# Designing an antibody against a mostly helical, greasy and basic surface

The target is a tRNA methyltransferase from Parageobacillus caldoxylosilyticus, and the sequence shown may be one domain of it. The site poses a mixed chemical problem. Helices present phenylalanine, leucine, valine and tyrosine, which reward burial away from water. Lysine, arginine, glutamine and asparagine sit among and around them, and these lose out if they are covered without a polar partner. A good binder has to satisfy both kinds of surface at once.

The binder is an antibody Fv, a heavy-chain and a light-chain variable domain. All structures here were modelled, and every shift in binding was a prediction, not a measurement. Residues are numbered sequentially along each chain.

Target sequence: MNFYQQLVQQKLKTITPEELVSYSHDYNIPLTVEQAKKILHIARTNKINVFDPQERKKWVKELAKITSPQVAKKANELFLKFVNKK

Starting design: VH: QVHLVQSGAEVKEPGSSVTVSCKASGGYFRTDPISWVRQAPGQGLEWMGGILALLRASTSAQRFQGRVTFTADESTTTVYMDLSSLRSDDTAVYYCARVVLVPSPRYPGETTDFIESWGQGTLVTVSS VL: EIVMTQSPATLSLSSGERATLSCRASRSINNYLAWYQQKPGQAPRLLIYDVSTLATGFSARFAGSGSGTEFTLTISSLQSEDSAIYYCQQTTSSGSYTFGQGTKVEIK

Structure prediction before any mutation:
């Protein structure tokens, strides 16, 4: 796990639902605080590694159940764009 | 191109603190981590930690835990390294450096990172 | 922590000779290794990343190789501007960067 991935994974453990909503607003992804609470609870309970393609694929399906298929798709595309640097 | 410009040299007393600033220009301030590396006179390179402004997330090497803090100001595209409880063996040149994340050429779907750009360095002298 | 060990400490060669610098990791780092060149009074400069990928602005005289725990930097025909200290660095395998202690390359 590289330095960048560590910073991301560390943030995933500590980010608040309100902070997640703030990021979602910045990227035009609609998310409520209640959805953010649910997302973070499941992500932390399952101890997901978003950099593992198989774990991320399962997580995208869970994200779609909590929000919508459209929101989950956009979030995954944003993650991949961020990691691949354009 | 990304350019990193650091604050000037400092002379400090033992037990005091120092803040070194690092202003980034040329883009990617939010998305590229800034790492900090120091070099004592005549010695090698020592990684101290770094910060990712996008996430407001930082980490430090274990030997500096409790003594070093990294912060970022997005409005000025500047990162700060604060080192406290200074002692004579903290005398070093302190570098900020931009970390770049690229797709791994060997492992499809993975990424690798490295330090691409370095600031000019800041000499901190702790007199005894 | 992953300890990076470089050898030799100093390599003194004539212009045109082939330089070989070694770097060993205390445990496997796969291919997460970079090399940096540092000239006196200057900041380090990225030379090679991902073991063997040459950074922009460096001659193909520089080549990196290795995997796992054993890595090599080769300068095929040493020139005066290559006089510097070279550092290897593990970049990802333990979650913190560590550097080797450096190999100083000198031209006789």
């Amino acid at each position: 796990m590289n330095f960048y991935q560590q910073l991301v994974q560390q943030k995933l453990k500590t980010i608040t639902p309100e902070e997640l909503v703030s990021y979602s607003h910045d990227y035009n992804i609609p998310l409520t605080v209640e959805q953010a609470k649910k997302i973070l609870h499941i992500a932390r309970t399952n101890k997901i590694n978003v950099f593992d393609p198989q774990e991320r694929k399962k997580w995208v399906k869970e994200l779609a159940k909590i929000t919508s298929p459209q929101v989950a798709k956009k979030a995954n595309e944003l993650f991949l764009k961020f990691v691949n640097k354009k | 191109q990304v350019h990193l410009v650091q604050s000037g040299a400092e002379v400090k007393e033992p037990g005091s603190s120092v803040t070194v600033s690092c202003k980034a220009s040329g883009g990617y301030f939010r998305t590229d981590p800034i790492s900090w590396v120091r070099q004592a006179p005549g010695q090698g390179l020592e990684w101290m930690g770094g910060i990712l402004a996008l996430l407001r997330a930082s980490t430090s090497a274990q030997r500096f835990q409790g003594r070093v803090t990294f912060t970022a100001d997005e409005s000025t595209t500047t990162v700060y390294m604060d080192l406290s409880s200074l002692r004579s063996d903290d005398t070093a040149v302190y570098y900020c450096a931009r970390v770049v994340l690229v797709p791994s050429p060997r492992y499809p779907g993975e990424t690798t990172d490295f330090i691409e750009s370095w600031g000019q360095g800041t000499l901190v002298t702790v007199s005894s | 922590e992953i300890v990076m060990t470089q050898s030799p400490a100093t390599l003194s060669l004539s212009s045109g000779e082939r330089a070989t610098l070694s770097c060993r990791a205390s445990r496997s780092i796969n291919n997460y290794l970079a090399w940096y060149q540092q000239k006196p009074g200057q900041a380090p400069r990225l030379l090679i990343y991902d073991v063997s990928t040459l950074a922009t602005g460096f001659s193909a005289r520089f080549a990196g190789s290795g995997s796992g725990t054993e890595f090599t930097l080769t300068i095929s025909s040493l020139q005066s501007e290559d006089s510097a200290i070279y550092y290897c660095q593990q970049t990802t395998s333990s979650g913190s960067y560590t550097f080797g202690q450096g190999t100083k390359v000198e031209i006789k």

In the starting model, the heavy chain did most of the work. Pro33, Trp47, Leu52, Thr59 and Val99 lay against greasy target residues, chiefly Phe3, Tyr4 and Leu7. Asp32 formed a salt bridge with the target's Lys85. The light chain contributed less, mainly through Gly95 and Tyr97 in its third CDR loop.

## Trial 1: light-chain serine 94 to alanine

This substitution in light-chain CDR3 had a predicted effect close to neutral, and the starting design remained the best design so far. Ser94 had made no lasting contact with the target. Ala94 rested against the target's Phe3 and Gln6, and its backbone hydrogen-bonded to Gln6. The new contacts were probably too small to matter much, since a methyl group buries little surface.

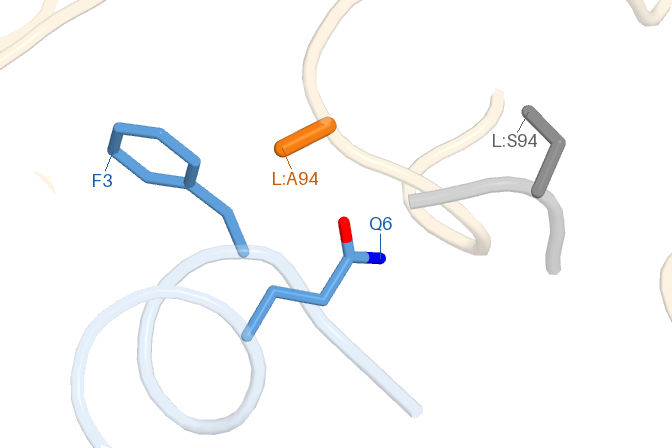
Light-chain serine 94 to alanine, with the old binder laid onto the new pose; old side chain gray, new one orange, target Phe3 and Gln6 blue. Here and below, any dashes link polar atoms that lie close in one sampled model; the text counts only contacts that most of the models share.

## Trial 2: heavy-chain leucine 55 to aspartate

With this substitution in heavy-chain CDR2, the design was expected to be a weaker binder than the best design so far, so it was set aside. Leu55 had nestled against the target's Val8 and Lys11, and its backbone had hydrogen-bonded to Lys11. The model with Asp55 was too uncertain for its contacts to be read. A likely reason for the loss is that a charged side chain cannot replace leucine's greasy contact with Val8, even with a lysine close by.

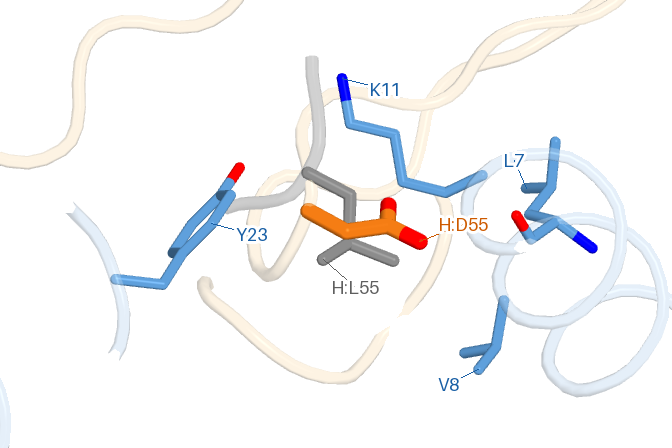
Heavy-chain leucine 55 to aspartate, beside target Leu7, Val8, Lys11 and Tyr23.

## Trial 3: light-chain threonine 92 to tyrosine

The predicted effect of this light-chain CDR3 substitution was negligible, and it was not carried forward. Thr92 had only grazed the target's Met1, and Tyr92 did the same despite its larger aromatic ring. Nearby, the side chain of light-chain Tyr97 picked up a hydrogen bond to the backbone of Phe3. The extra size at position 92 seems to have found no surface to cover.

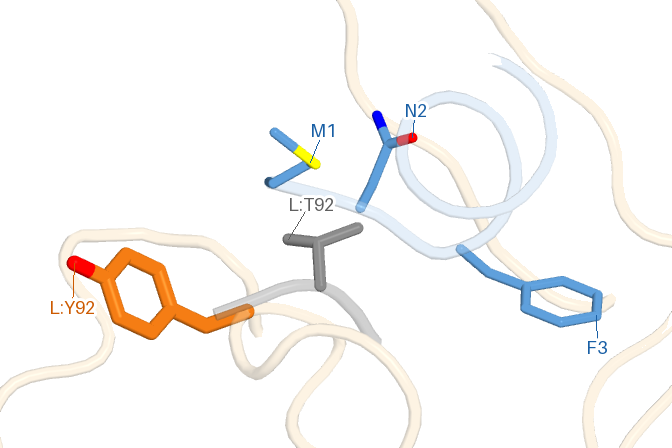
Light-chain threonine 92 to tyrosine, beside target Met1, Asn2 and Phe3.

## Trial 4: heavy-chain tyrosine 28 to serine and arginine 56 to glycine

Together, these substitutions in CDR1 and CDR2 left predicted binding about where it was, and the starting design was kept. Tyr28 had brushed Lys86, whereas Ser28 hydrogen-bonded to Lys85. Arg56 had made only passing contact with Lys11, Glu19 and Tyr23, and Gly56 made none that lasted. Elsewhere, heavy-chain Thr31 gained a hydrogen bond to Lys85, and Leu55 settled against Tyr23. Neither original side chain had been well engaged, which may be why removing both cost so little; their separate effects remain unknown.

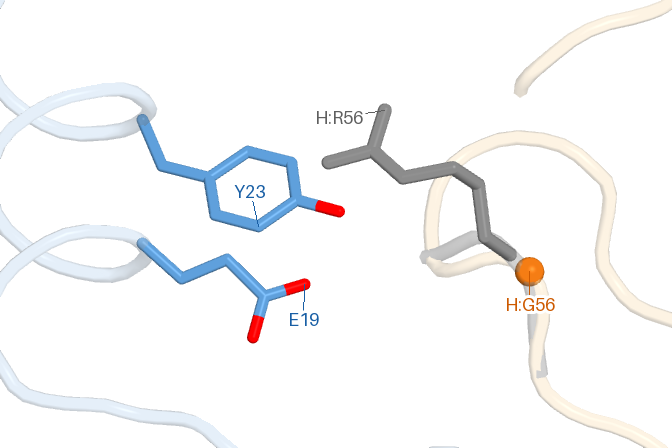
Heavy-chain arginine 56 to glycine, one of the trial's two substitutions, beside target Glu19 and Tyr23.

## Trial 5: heavy-chain serine 58 to asparagine

Predicted binding hardly moved with this CDR2 substitution, so the best design so far was still the starting one. The backbone of Ser58 had hydrogen-bonded to the target's Gln10. Asn58 lost that bond and merely skimmed Leu7 and Gln10. The backbone of Leu55 gained a hydrogen bond to Tyr23, which may have offset the loss.

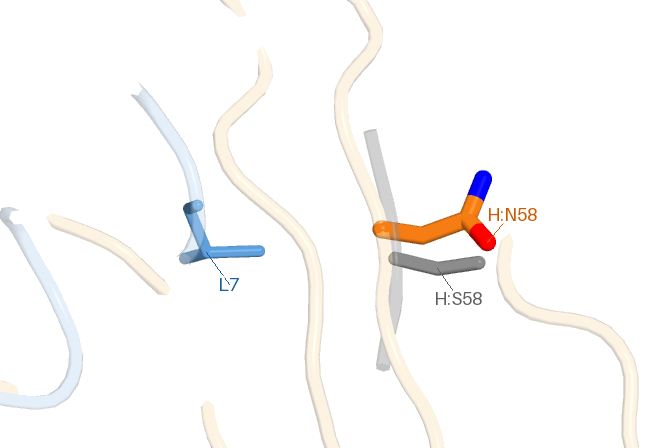
Heavy-chain serine 58 to asparagine, beside target Leu7.

## Trial 6: heavy-chain alanine 57 to threonine and serine 58 to alanine

For this CDR2 pair the predicted effect was positive, and both substitutions were carried forward in a new best design. Ala57 had lain against Leu7 and Lys11. Thr57 kept those contacts and added a side-chain hydrogen bond to the backbone of Leu7. Ala58 only skimmed Leu7 and Gln10, without the backbone bond to Gln10 that Ser58 had made. In CDR1, Tyr28 now lay against Lys85, while Thr31 bonded to Lys85 and, through its backbone, to Tyr4. Leu52 lost its contact with Tyr4. Threonine's combination of a methyl and a hydroxyl group plausibly suits this partly greasy, partly polar spot, but the pair was tested together and the credit cannot be divided.

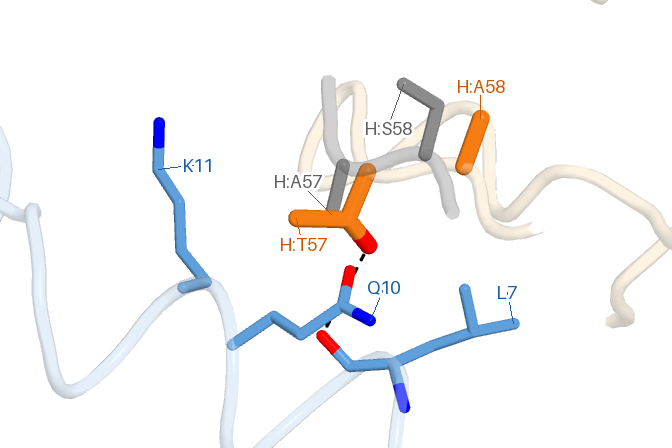
Heavy-chain alanine 57 to threonine and serine 58 to alanine, beside target Leu7, Gln10 and Lys11.

## Trial 7: heavy-chain leucine 55 to glutamine

Placed in the improved design, this CDR2 substitution had a strongly negative predicted effect and was rejected. Leu55 now touched Tyr23 as well as Val8 and Lys11. No trustworthy arrangement emerged with Gln55, so its contacts cannot be described. Glutamine is uncharged, so charge alone does not account for the trouble at this position; the loss of a greasy side chain is the simpler inference.

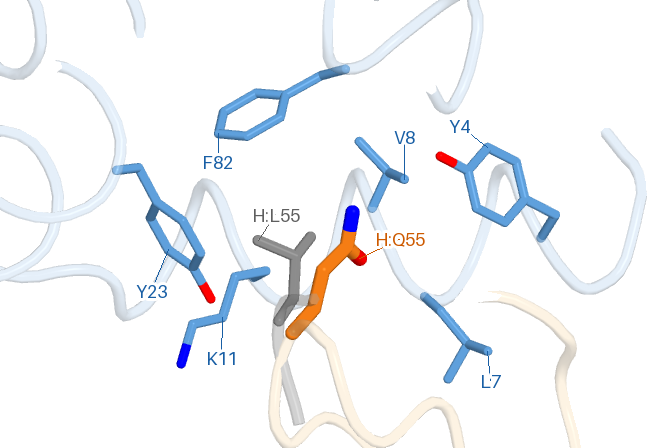
Heavy-chain leucine 55 to glutamine, beside target Tyr4, Leu7, Val8, Lys11, Tyr23 and Phe82.

## Trial 8: heavy-chain proline 103 to tyrosine

This CDR3 variant was expected to be a stronger binder, and it became the best design so far. Pro103 had rested on the target's Val83 and Asn84. Tyr103 kept both contacts, while its side chain hydrogen-bonded to Arg56 and to the backbone of Phe51, and its own backbone bonded to Asn84. Leu101 also touched Val83, and Thr111 hydrogen-bonded to Asn2. Tyrosine probably helped by pairing an aromatic ring with a hydroxyl group, which proline lacks.

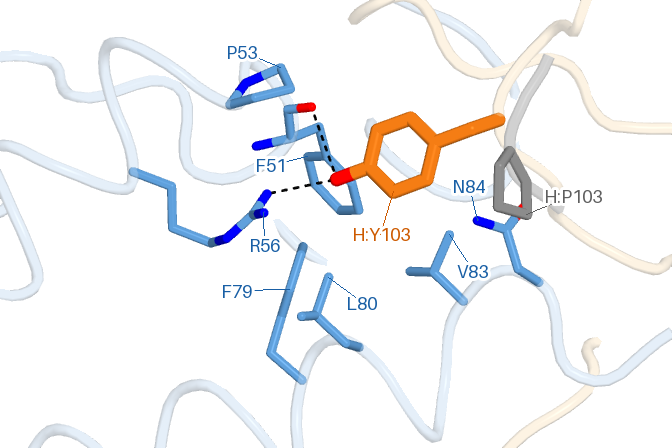
Heavy-chain proline 103 to tyrosine, beside target Phe51, Pro53, Arg56, Phe79, Leu80, Val83 and Asn84.

## Trial 9: heavy-chain leucine 54 to isoleucine and tyrosine 103 to aspartate

This pair, in CDR2 and CDR3, was expected to make a much weaker binder, and neither substitution was kept. Ile54 retained the backbone hydrogen bond to Tyr23 but lost leucine's packing against Tyr23 and Tyr27. Asp103 skimmed Asn84 and gave up the bonds to Phe51 and Arg56. Thr31, Leu55 and Leu101 each lost a contact too, although the backbone of Leu55 gained a bond to Lys11. Aspartate has no aromatic ring to cover this surface, a plausible part of the loss, but the two substitutions cannot be separated.

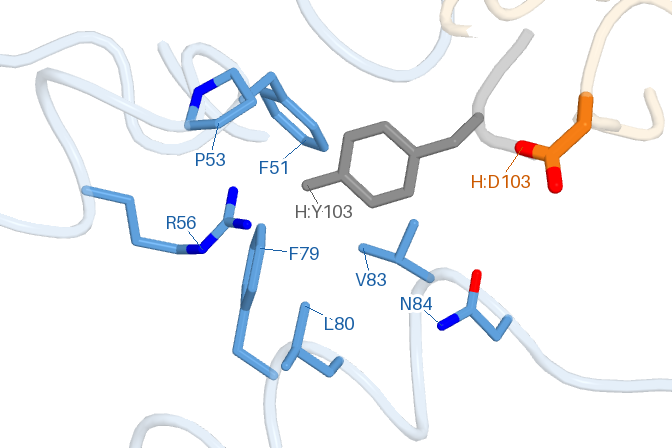
Heavy-chain tyrosine 103 to aspartate, one of the trial's two substitutions, beside target Phe51, Pro53, Arg56, Phe79, Leu80, Val83 and Asn84.

## Trial 10: light-chain tyrosine 32 to glutamate

The predicted effect of this light-chain CDR1 substitution was positive, and it was added to the best design so far. Tyr32 had no lasting contact with the target, whereas Glu32 hydrogen-bonded to Asn2 and lay against it. Around it, light-chain Thr91 bonded to the backbone of Phe3, Thr92 formed a backbone-to-backbone bond with Met1, and heavy-chain Asp113 touched Tyr4. A polar side chain facing a polar asparagine is a reasonable explanation.

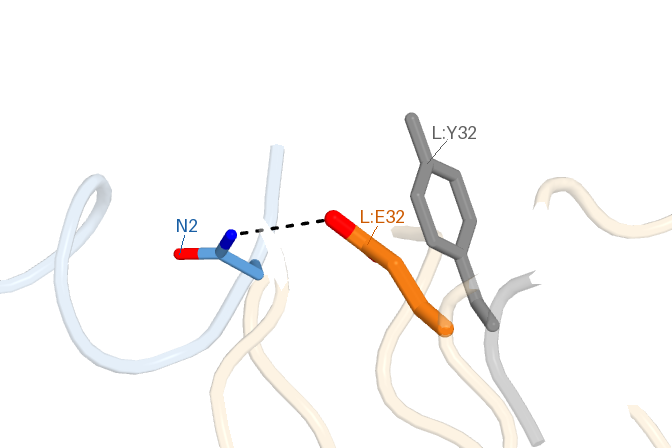
Light-chain tyrosine 32 to glutamate, beside target Asn2.

## Trial 11: heavy-chain proline 33 to leucine

Here, in heavy-chain CDR1, the design was expected to be a far weaker binder, and proline stayed. Both Pro33 and Leu33 touched Phe3, Tyr4 and Leu7, so the direct contacts do not explain the drop. Losses appeared nearby: Asp32 no longer lay against Lys85, Leu54 left Tyr23, and Thr57 lost its bond to the backbone of Leu7. Leucine's different size and shape may have disturbed these neighbors.

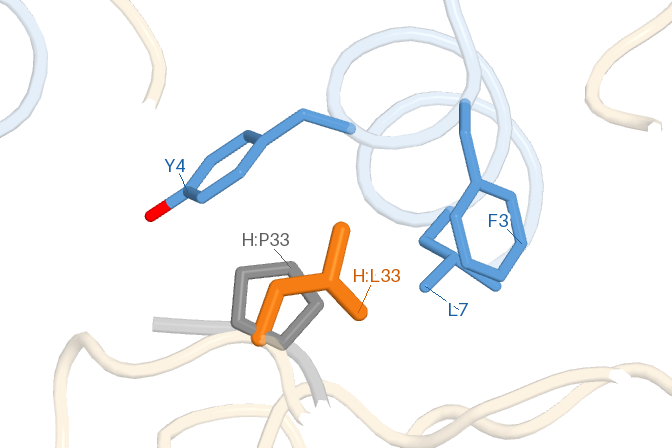
Heavy-chain proline 33 to leucine, beside target Phe3, Tyr4 and Leu7.

## Trial 12: heavy-chain glycine 50 to isoleucine

The predicted effect of this substitution at the start of CDR2 was strongly negative, and the best design so far was unchanged. Gly50 had just grazed Phe3 and Leu7, while Ile50 sat firmly against Phe3. In exchange, Pro33 lost its contacts with Phe3 and Leu7, and Thr59 lost Leu7. The added bulk probably pushed into space those neighbors needed.

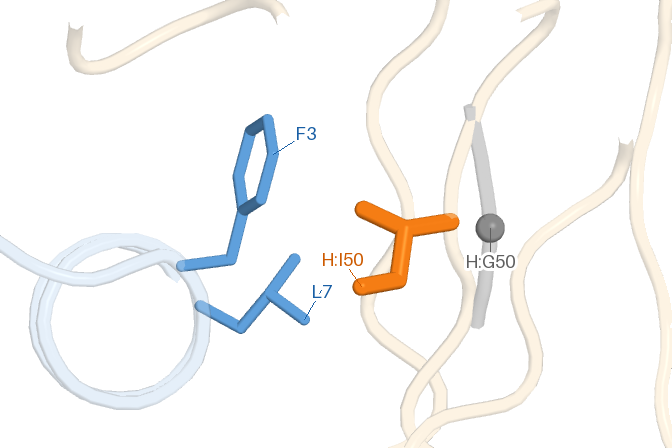
Heavy-chain glycine 50 to isoleucine, beside target Phe3 and Leu7.

## Trial 13: heavy-chain leucine 55 to glutamine

Tried again in the newer design, this CDR2 substitution was still expected to yield a much weaker binder, and leucine was retained. This time the contacts could be read. Gln55 kept Lys11 but lost Val8 and Tyr23. Thr57 left Gln10, and the light chain's Glu32 and Thr91 lost their hydrogen bonds, while Ser94 and Gly95 gained backbone bonds to Gln6. Glutamine's polarity is a poor match for the greasy contact that leucine made.

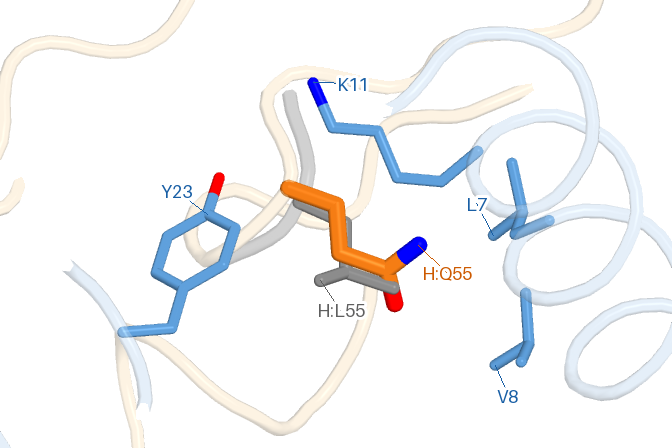
Heavy-chain leucine 55 to glutamine in the newer design, beside target Leu7, Val8, Lys11 and Tyr23.

## Trial 14: heavy-chain serine 35 to tyrosine

A large negative effect was predicted for this CDR1 substitution, and it was discarded. Ser35 and Tyr35 both rested on Phe3, so the ring brought no new partner. Meanwhile Thr57 lost Gln10, Ala58 lost its backbone bond to Gln10, and Thr59 lost Leu7. Tyrosine is much larger than serine, and crowding is the likely cause.

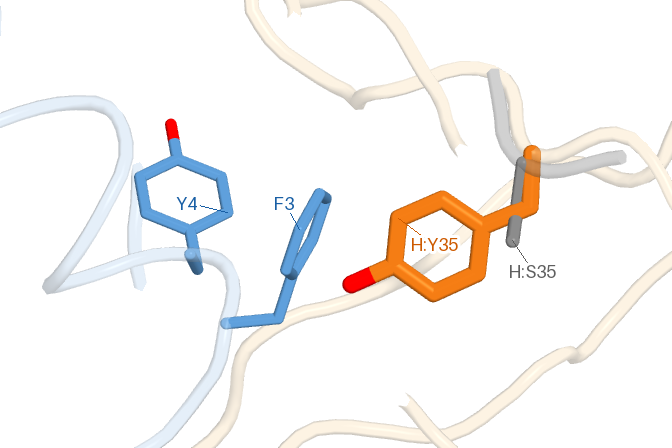
Heavy-chain serine 35 to tyrosine, beside target Phe3 and Tyr4.

## Trial 15: heavy-chain threonine 59 to proline and phenylalanine 114 to glutamine

Combined, these CDR2 and CDR3 substitutions were expected to weaken binding greatly, and neither was adopted. Pro59 touched Phe3 and Leu7 just as Thr59 had. Phe114 had only brushed Lys86, and Gln114 made no lasting contact. Other bonds disappeared, including those from Ala58 to Gln10 and from Tyr103 to the backbone of Phe51. The direct contacts leave the size of the drop unexplained, and the pair cannot be untangled.

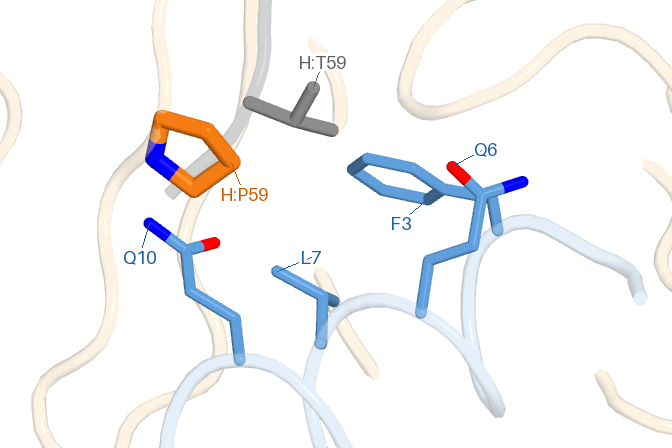
Heavy-chain threonine 59 to proline, one of the trial's two substitutions, beside target Phe3, Gln6, Leu7 and Gln10.

## The final design

The best design overall was the one reached in trial 10. It carried heavy-chain Thr57, Ala58 and Tyr103 and light-chain Glu32, and was predicted to bind far more strongly than the starting design, with a confidently modelled interface.

Final design: VH: QVHLVQSGAEVKEPGSSVTVSCKASGGYFRTDPISWVRQAPGQGLEWMGGILALLRTATSAQRFQGRVTFTADESTTTVYMDLSSLRSDDTAVYYCARVVLVYSPRYPGETTDFIESWGQGTLVTVSS VL: EIVMTQSPATLSLSSGERATLSCRASRSINNELAWYQQKPGQAPRLLIYDVSTLATGFSARFAGSGSGTEFTLTISSLQSEDSAIYYCQQTTSSGSYTFGQGTKVEIK

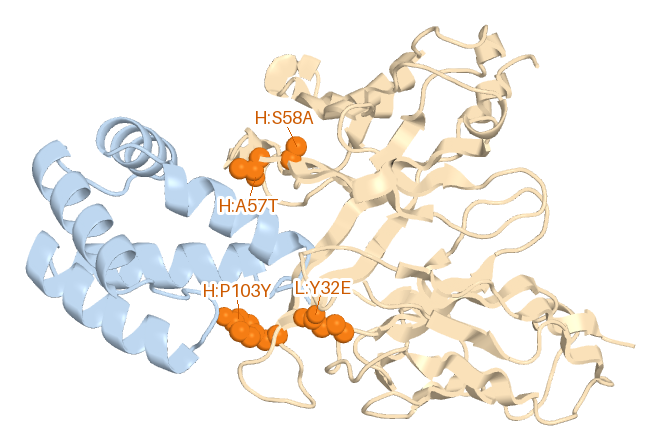
The whole final complex, target pale blue and binder pale orange, with side chains that differ from the start shown as orange spheres.

## What this target wants from a binder

The predictions favor a heavy chain that covers the greasy helical surface closely. Position 55 needs a greasy side chain against Val8, Lys11 and Tyr23: leucine served, while aspartate and glutamine were both predicted to weaken binding. Proline is favored over leucine at 33. Glycine at 50 and serine at 35 appear to need to stay small, since larger residues there cost neighboring contacts.

Polar groups pay where they find partners. Tyrosine at heavy-chain 103 is favored over proline, reaching Phe51, Arg56 and Asn84; aspartate there looked poor, though it was tested alongside a change at 54. Threonine at 57 looks useful beside Leu7, with the doubt that it arrived together with alanine at 58. On the light chain, glutamate at 32 is favored for meeting Asn2. Heavy-chain Asp32 is worth keeping near Lys85, although it was never varied.

Some positions seem forgiving: light-chain 92 and 94, and heavy-chain 58 for asparagine. Heavy-chain 28 and 56 tolerated a joint change. Leucine 54, threonine 59 and phenylalanine 114 are best left alone until each is tested singly. Above all, avoid polar replacements at 55 and added bulk at 35 or 50: a new contact with Phe3 is a poor bargain if its neighbors lose theirs.